Nanobody substitutions against a PqqD family protein

The target is a PqqD family protein from Bacteroidales: MRIRKGFVLRKICGEWVIEGEGLEQIDFNKLVILNTSAAYLWEQVEEKEFSVEQLADLLIKRYGIARELAVRDAASLCEQWVKVGLVE

The starting nanobody, numbered sequentially along its chain: EVQLVESGGGLVQPGGSLRLSCTASGMIEDDYDLGWYRQAPGNQRELAATISSGGSTNYADSVKGRFTISRDKNTVYLQMNSLKPEDTAVYYCHLAEFFPSIKAVHYWGQGTQVTVSS

A model of the two together, with the target as the first chain:
Amino acid sequence: MRIRKGFVLRKICGEWVIEGEGLEQIDFNKLVILNTSAAYLWEQVEEKEFSVEQLADLLIKRYGIARELAVRDAASLCEQWVKVGLVE
Amino acid sequence: EVQLVESGGGLVQPGGSLRLSCTASGMIEDDYDLGWYRQAPGNQRELAATISSGGSTNYADSVKGRFTISRDKNTVYLQMNSLKPEDTAVYYCHLAEFFPSIKAVHYWGQGTQVTVSS
């Protein structure tokens, strides 16, 4: 899977904000806020193809968590990134 | 995709009242907050009132005691009393949908104009 083109992560007023597709029509009508770990993963896989396993490996490396937790969290994050339209 | 449909804006004299309503649809999660933002010409969009899924409310200081937010499931209302010319703005329905593995997605409607003028 891959982050859809045109999405950009920015830090605005202490929040990690995604600006992106739809910016020309309704960009002010939808705002996605990422938590710190989601923002880290976004920056690591921006402009790349990635898998749930690659996200899990990044979480383990960054946060030192158990693999089972990392895979569960990465899978949940990917599912939600699909549902909110961030990835293809 | 979340959709927000506002209604109830209009022209009213100072001291008058208006009731805004908004119906939300397309949410993925059951836990979401509803609210109202407003934007006067030349100003940034600002919070007016919010209500959580549990019924906890929050108001901007400028509207406390005059505005009452209420909620019936996916429909949010803003009762605006004792309206002043400074309340003139576009009022946007707002939804914050919370996700366990990201933080939140915020949505705003297309807005409804409220004009307070004699």

All structures and all gains or losses in binding are computed predictions, with no measurement to confirm them.

How do I28D in CDR1 and S101Q in CDR3 change the starting design?

Prediction: The mutant comes out ahead and becomes the parent. Gln101 trades serine's hydrogen bond to target Ser76 for added packing against target Asp73 and Gln80. Asp28, like isoleucine, rests against target Lys83. Either substitution could be responsible.

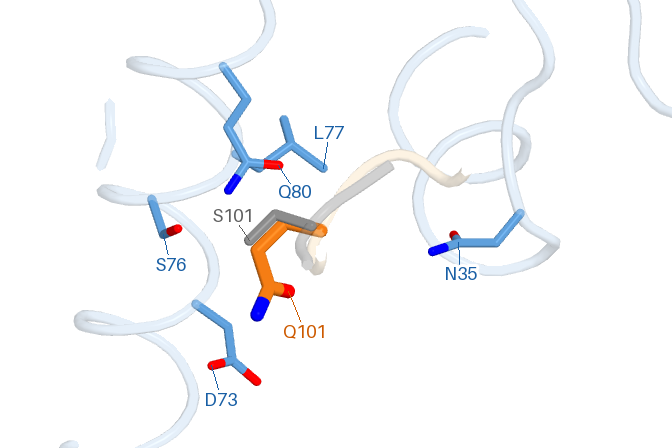
S101Q near target Asp73, Ser76 and Gln80, with the old side chain gray, the new one orange and target residues blue. In every panel, a dashed line is a polar contact in that particular model; a bond that most other predictions lack is treated as absent in the text.

What follows from adding E29Q in CDR1 and F99W in CDR3?

Prediction: Computed affinity rises, and both are carried forward. The larger Trp99 keeps phenylalanine's contacts with target Gln80 and Val84 and also reaches Lys83. Binder position 29 gives up a marginal contact with that lysine, while Asp28 gains a salt bridge to it. The credit cannot be divided.

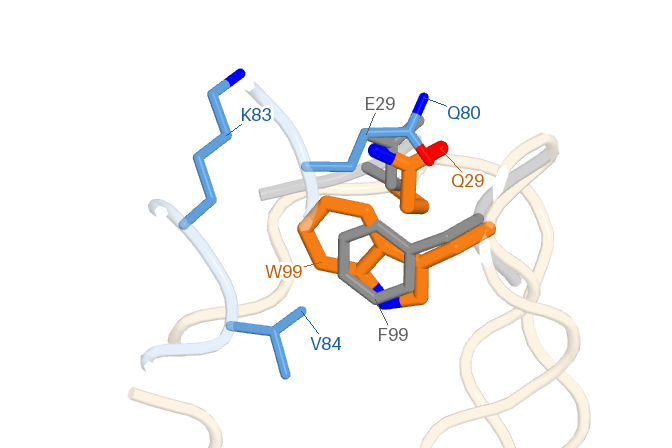
F99W and E29Q with target Gln80, Lys83 and Val84.

What does I102V do in CDR3?

Prediction: Modelled affinity falls sharply, so the parent stays. Ile102 packs against target Gln80, Trp81 and Val84 and hydrogen-bonds through its backbone to Asn35. Valine contacts only target Leu34, suggesting that it is too short to fill this largely hydrophobic site.

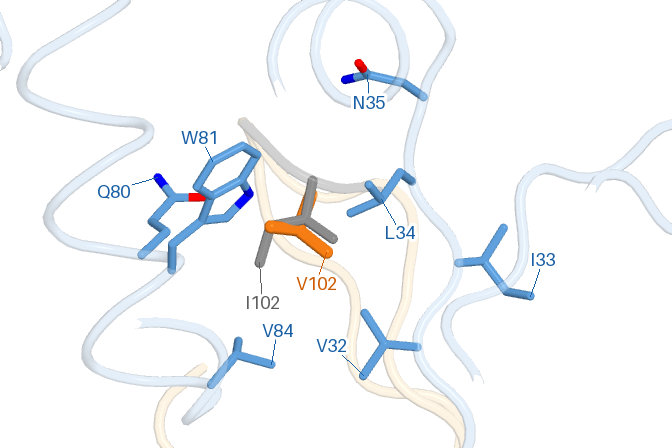
I102V with target Leu34, Asn35, Trp81 and Val84.

How does the neighboring P100Y fare?

Prediction: It comes out far behind. Both residues only graze target Asn35 and Gln80, but nearby backbone hydrogen bonds rearrange and binder Asp28 loses its salt bridge. Proline's rigid ring may hold CDR3 in shape.

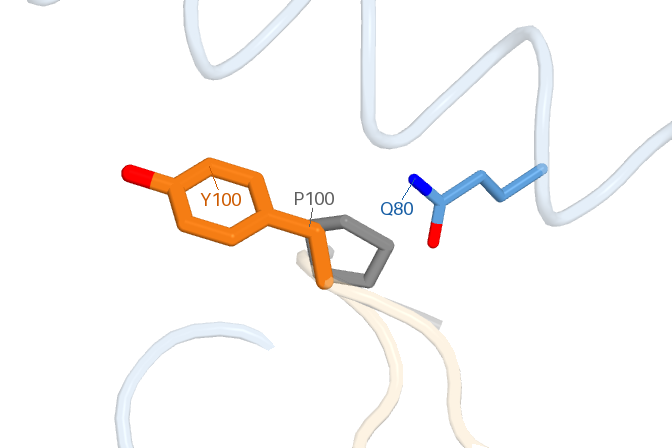
P100Y with target Gln80.

Where does Q101A leave the design?

Prediction: It is about level with the parent, which is retained. Ala101 loses packing against target Gln80 but keeps the backbone hydrogen bond to it and the contacts with Ser76 and Leu77. A long side chain appears dispensable here.

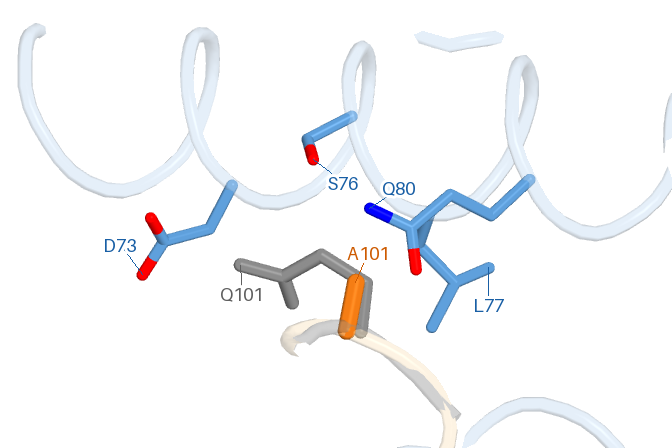
Q101A with target Ser76, Leu77 and Gln80.

What happens when D28N is paired with H106A in CDR3?

Prediction: Expected affinity falls steeply, and neither is kept. Neutral Asn28 loses the salt bridge to target Lys83, and binder Glu1 loses its bridge to target Lys30. Ala106 retains histidine's backbone hydrogen bond with target Leu31. This mutant alone cannot separate the two effects.

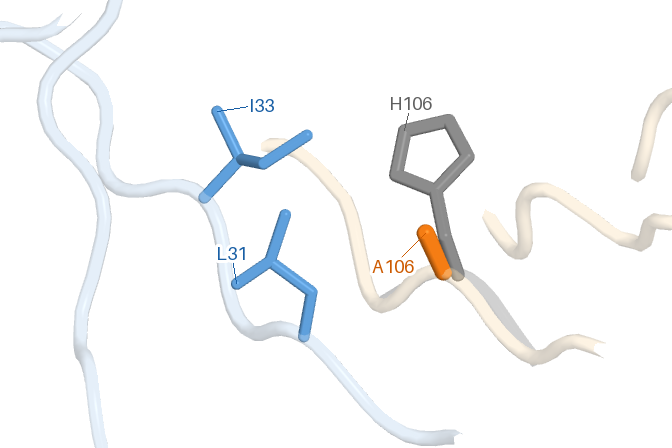
H106A with target Leu31 and Ile33.

How does A104V in CDR3 compare with the parent?

Prediction: It comes out ahead and is the new parent. Val104 keeps alanine's backbone hydrogen bond with target Ile33 and adds packing against it, while binder His106 gains packing against target Leu31. Valine favors extended backbones, which probably suits pairing with this hydrophobic target strand.

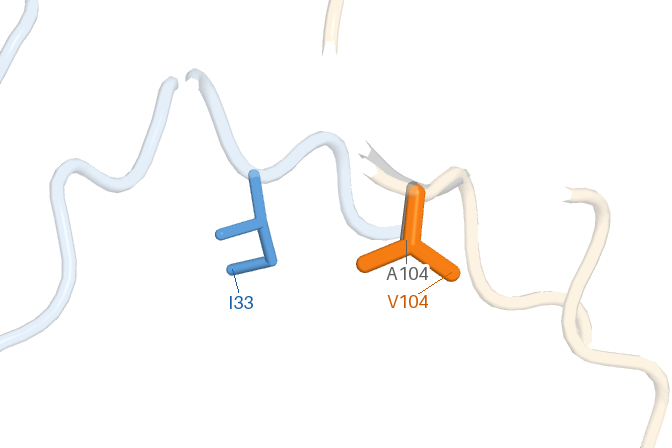
A104V with target Ile33.

What do Q101F and V105I do together in CDR3?

Prediction: The pair lands far behind and is dropped. Phe101 adds contacts with target Asn35 and Asp73, and Ile105 meets target Lys30, Val32 and Val84 as valine does. However, binder Ile102 loses its packing against target Trp81, so the extra bulk may displace the loop.

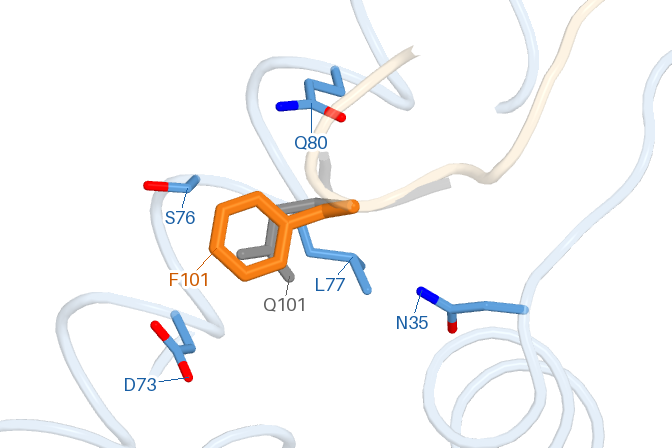
Q101F with target Asn35, Asp73 and Gln80.

What is the effect of D28N alone?

Prediction: Computed affinity is essentially unchanged, and the parent keeps Asp28. The salt bridge to target Lys83 disappears at little apparent cost. This points to H106A as the likelier cause of the earlier pair's fall, although the parent has since changed.

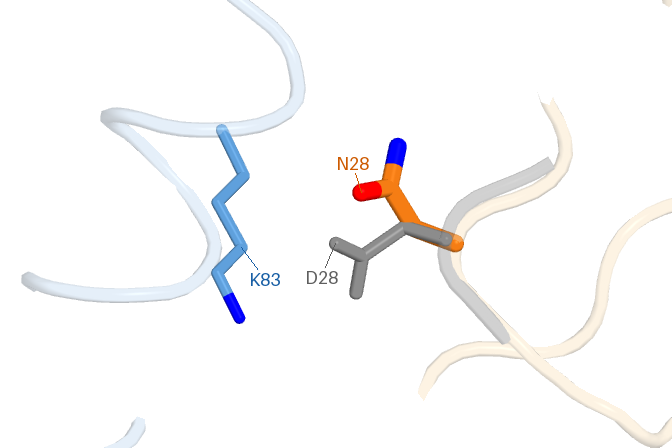
D28N with target Lys83.

How does a mutant with D28E and I102F perform?

Prediction: It comes out behind, leaving the parent in place. Glu28 keeps the charge but not the salt bridge to target Lys83. Phe102 retains isoleucine's contacts and adds target Val32, Leu34 and Leu77. Since losing that bridge seems cheap, the ring may fit poorly despite touching more residues.

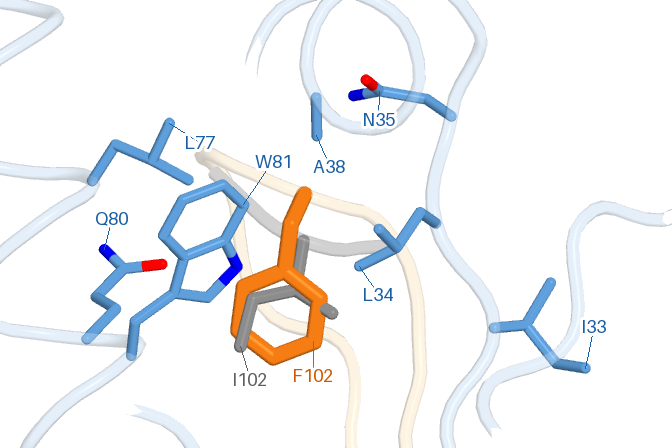
I102F with target Leu34, Leu77 and Trp81.

What comes of combining P100F and K103R in CDR3?

Prediction: There is a large fall in modelled affinity, and both are discarded. Arg103 preserves lysine's salt bridge with target Glu15, and Phe100, like proline, hardly meets the target. Binder Glu1 and Asp28 lose their salt bridges, perhaps because the nanobody sits differently without the proline.

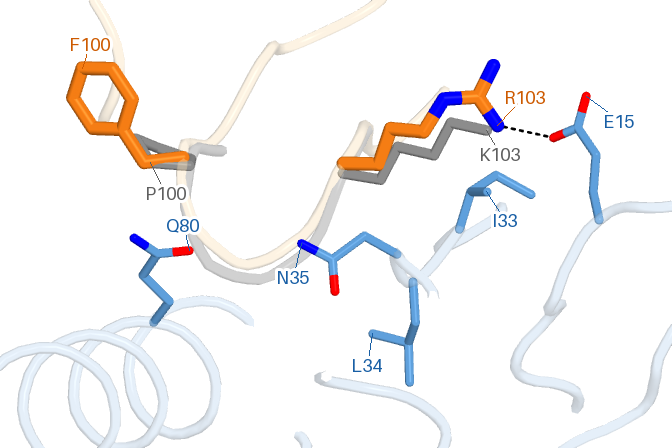
K103R and P100F with target Glu15, Ile33 and Gln80.

What about P100E with V105L?

Prediction: This mutant trails far behind the parent and yields no reliable bound structure, so its contacts cannot explain the result. It replaces both the proline and a valine that fits against target Lys30, Val32 and Val84.

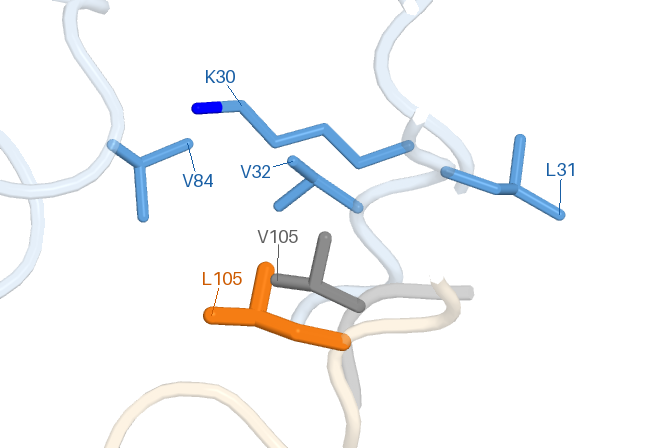
V105L with target Lys30, Val32 and Val84.

How do P100A and Y107I, both in CDR3, affect binding?

Prediction: Expected affinity falls a long way, and the parent stands. In the parent, Tyr107 lies against target Lys30, but the mutant cannot be placed with confidence. Loss of that aromatic contact, of proline's rigidity or of both could be responsible.

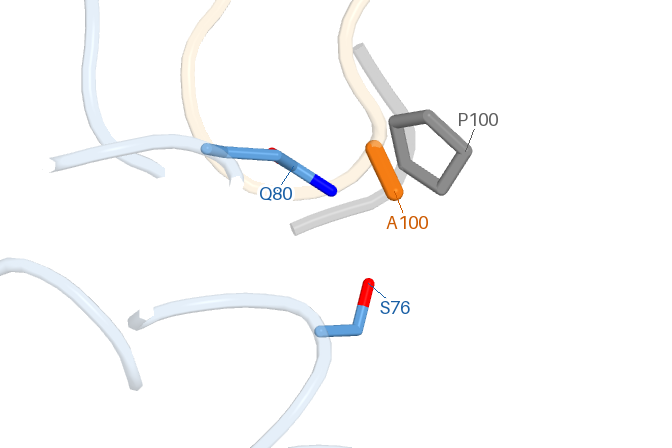
P100A with target Ser76 and Gln80.

What does V104H change?

Prediction: The mutant comes out far behind, so valine stays. His104 keeps both the backbone hydrogen bond and the packing with target Ile33, leaving the fall unexplained by contacts. A polar ring may suit this hydrophobic strand less well.

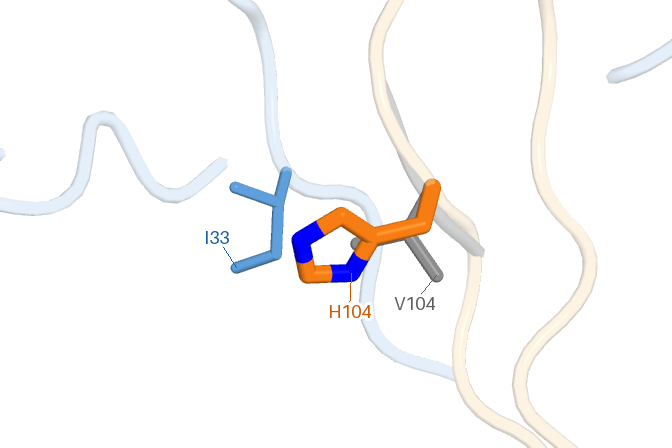
V104H with target Ile33.

Where does P100Y stand when joined by Y107Q?

Prediction: The combination finishes far behind and is set aside. Its binding position is uncertain, so any contact between Gln107 and target Lys30 is unknown. P100Y is costly alone in an earlier parent, so Y107Q need not be to blame.

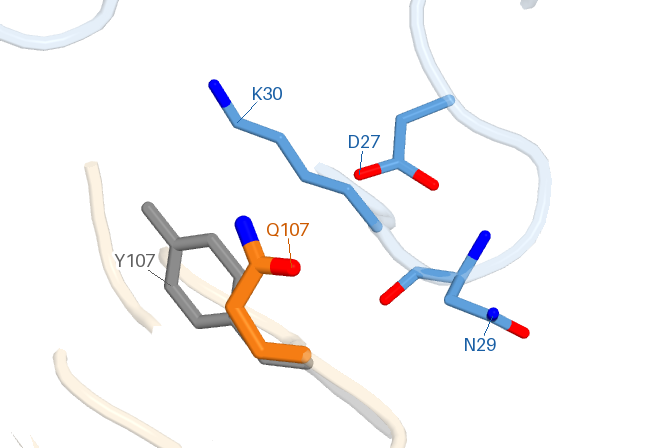
Y107Q, overlaid on the parent's pose, with target Asp27, Asn29 and Lys30.

What results from I102R and V105G?

Prediction: Computed affinity falls heavily, and the parent remains. No dependable complex emerges. Arginine plausibly brings an unwelcome charge toward target Trp81 and Val84, while glycine removes the side chain that meets target Val32.

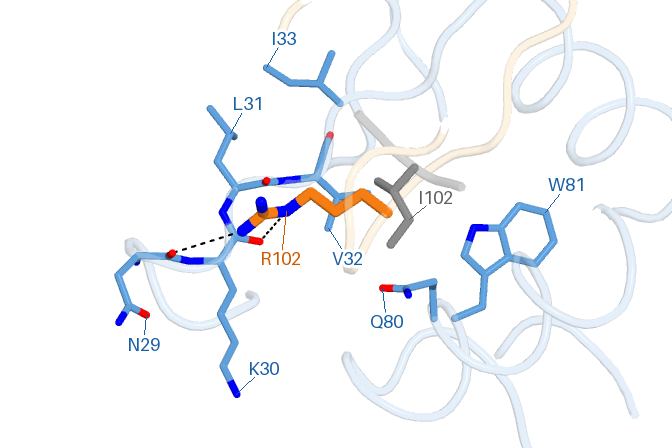
I102R with target Val32, Gln80 and Trp81.

How does I102W fare alongside V104I?

Prediction: The two come out far behind and are not adopted. There is no trustworthy pose to read contacts from. Both enlarge hydrophobic side chains, so crowding near target Trp81 or Ile33 is one possible cause.

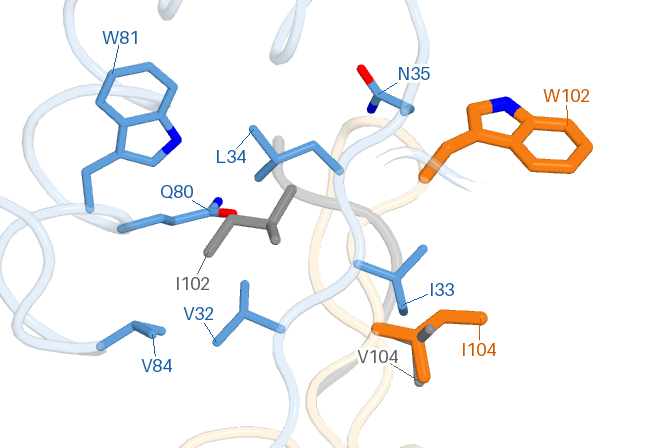
I102W and V104I, overlaid on the parent's pose, with target Ile33, Trp81 and Val84.

What does D28G do?

Prediction: Modelled affinity holds about steady, and the parent is kept. Gly28 makes no lasting target contact, while binder Gln101 gains a backbone hydrogen bond to target Trp81. The salt bridge to target Lys83 again looks optional.

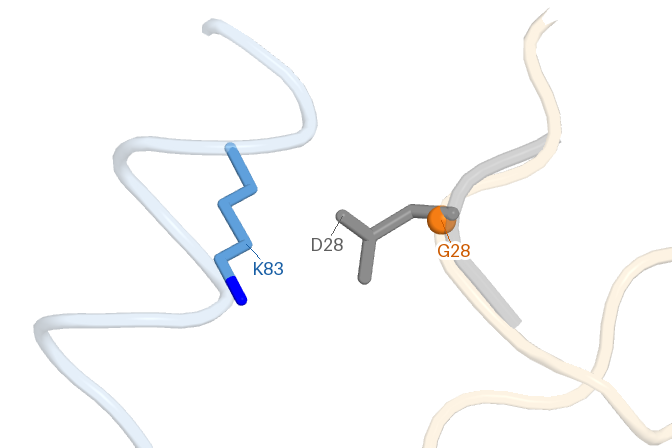
D28G with target Lys83.

The best design carries I28D, E29Q, F99W, S101Q and A104V, has a confidently modelled interface, and comes out far ahead of the start in the prediction: EVQLVESGGGLVQPGGSLRLSCTASGMDQDDYDLGWYRQAPGNQRELAATISSGGSTNYADSVKGRFTISRDKNTVYLQMNSLKPEDTAVYYCHLAEFWPQIKVVHYWGQGTQVTVSS

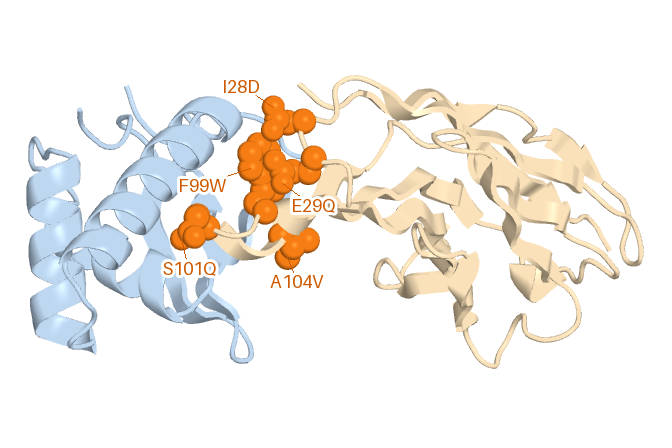
The final complex, with the target pale blue, the binder pale orange and side chains that differ from the start as orange spheres.

The predictions favor a binder whose CDR3 and adjoining framework Trp108 pair backbone to backbone with the target between Asn29 and Asn35, while side chains cover the target helix around Gln80, Trp81 and Val84. Medium-sized, branched hydrophobic residues suit the center. Binder position 102 does best with isoleucine, and 104 prefers valine to alanine or histidine. Val105, His106 and Tyr107 look worth keeping, as do Trp99 against the helix and a positive charge at 103 facing target Glu15, though these are tested only in pairs.

Binder positions 28 and 101 tolerate small side chains. The changes to avoid, by these predictions, are replacing Pro100 despite its scant contact, shrinking Ile102, and probably adding bulk or charge at the hydrophobic center.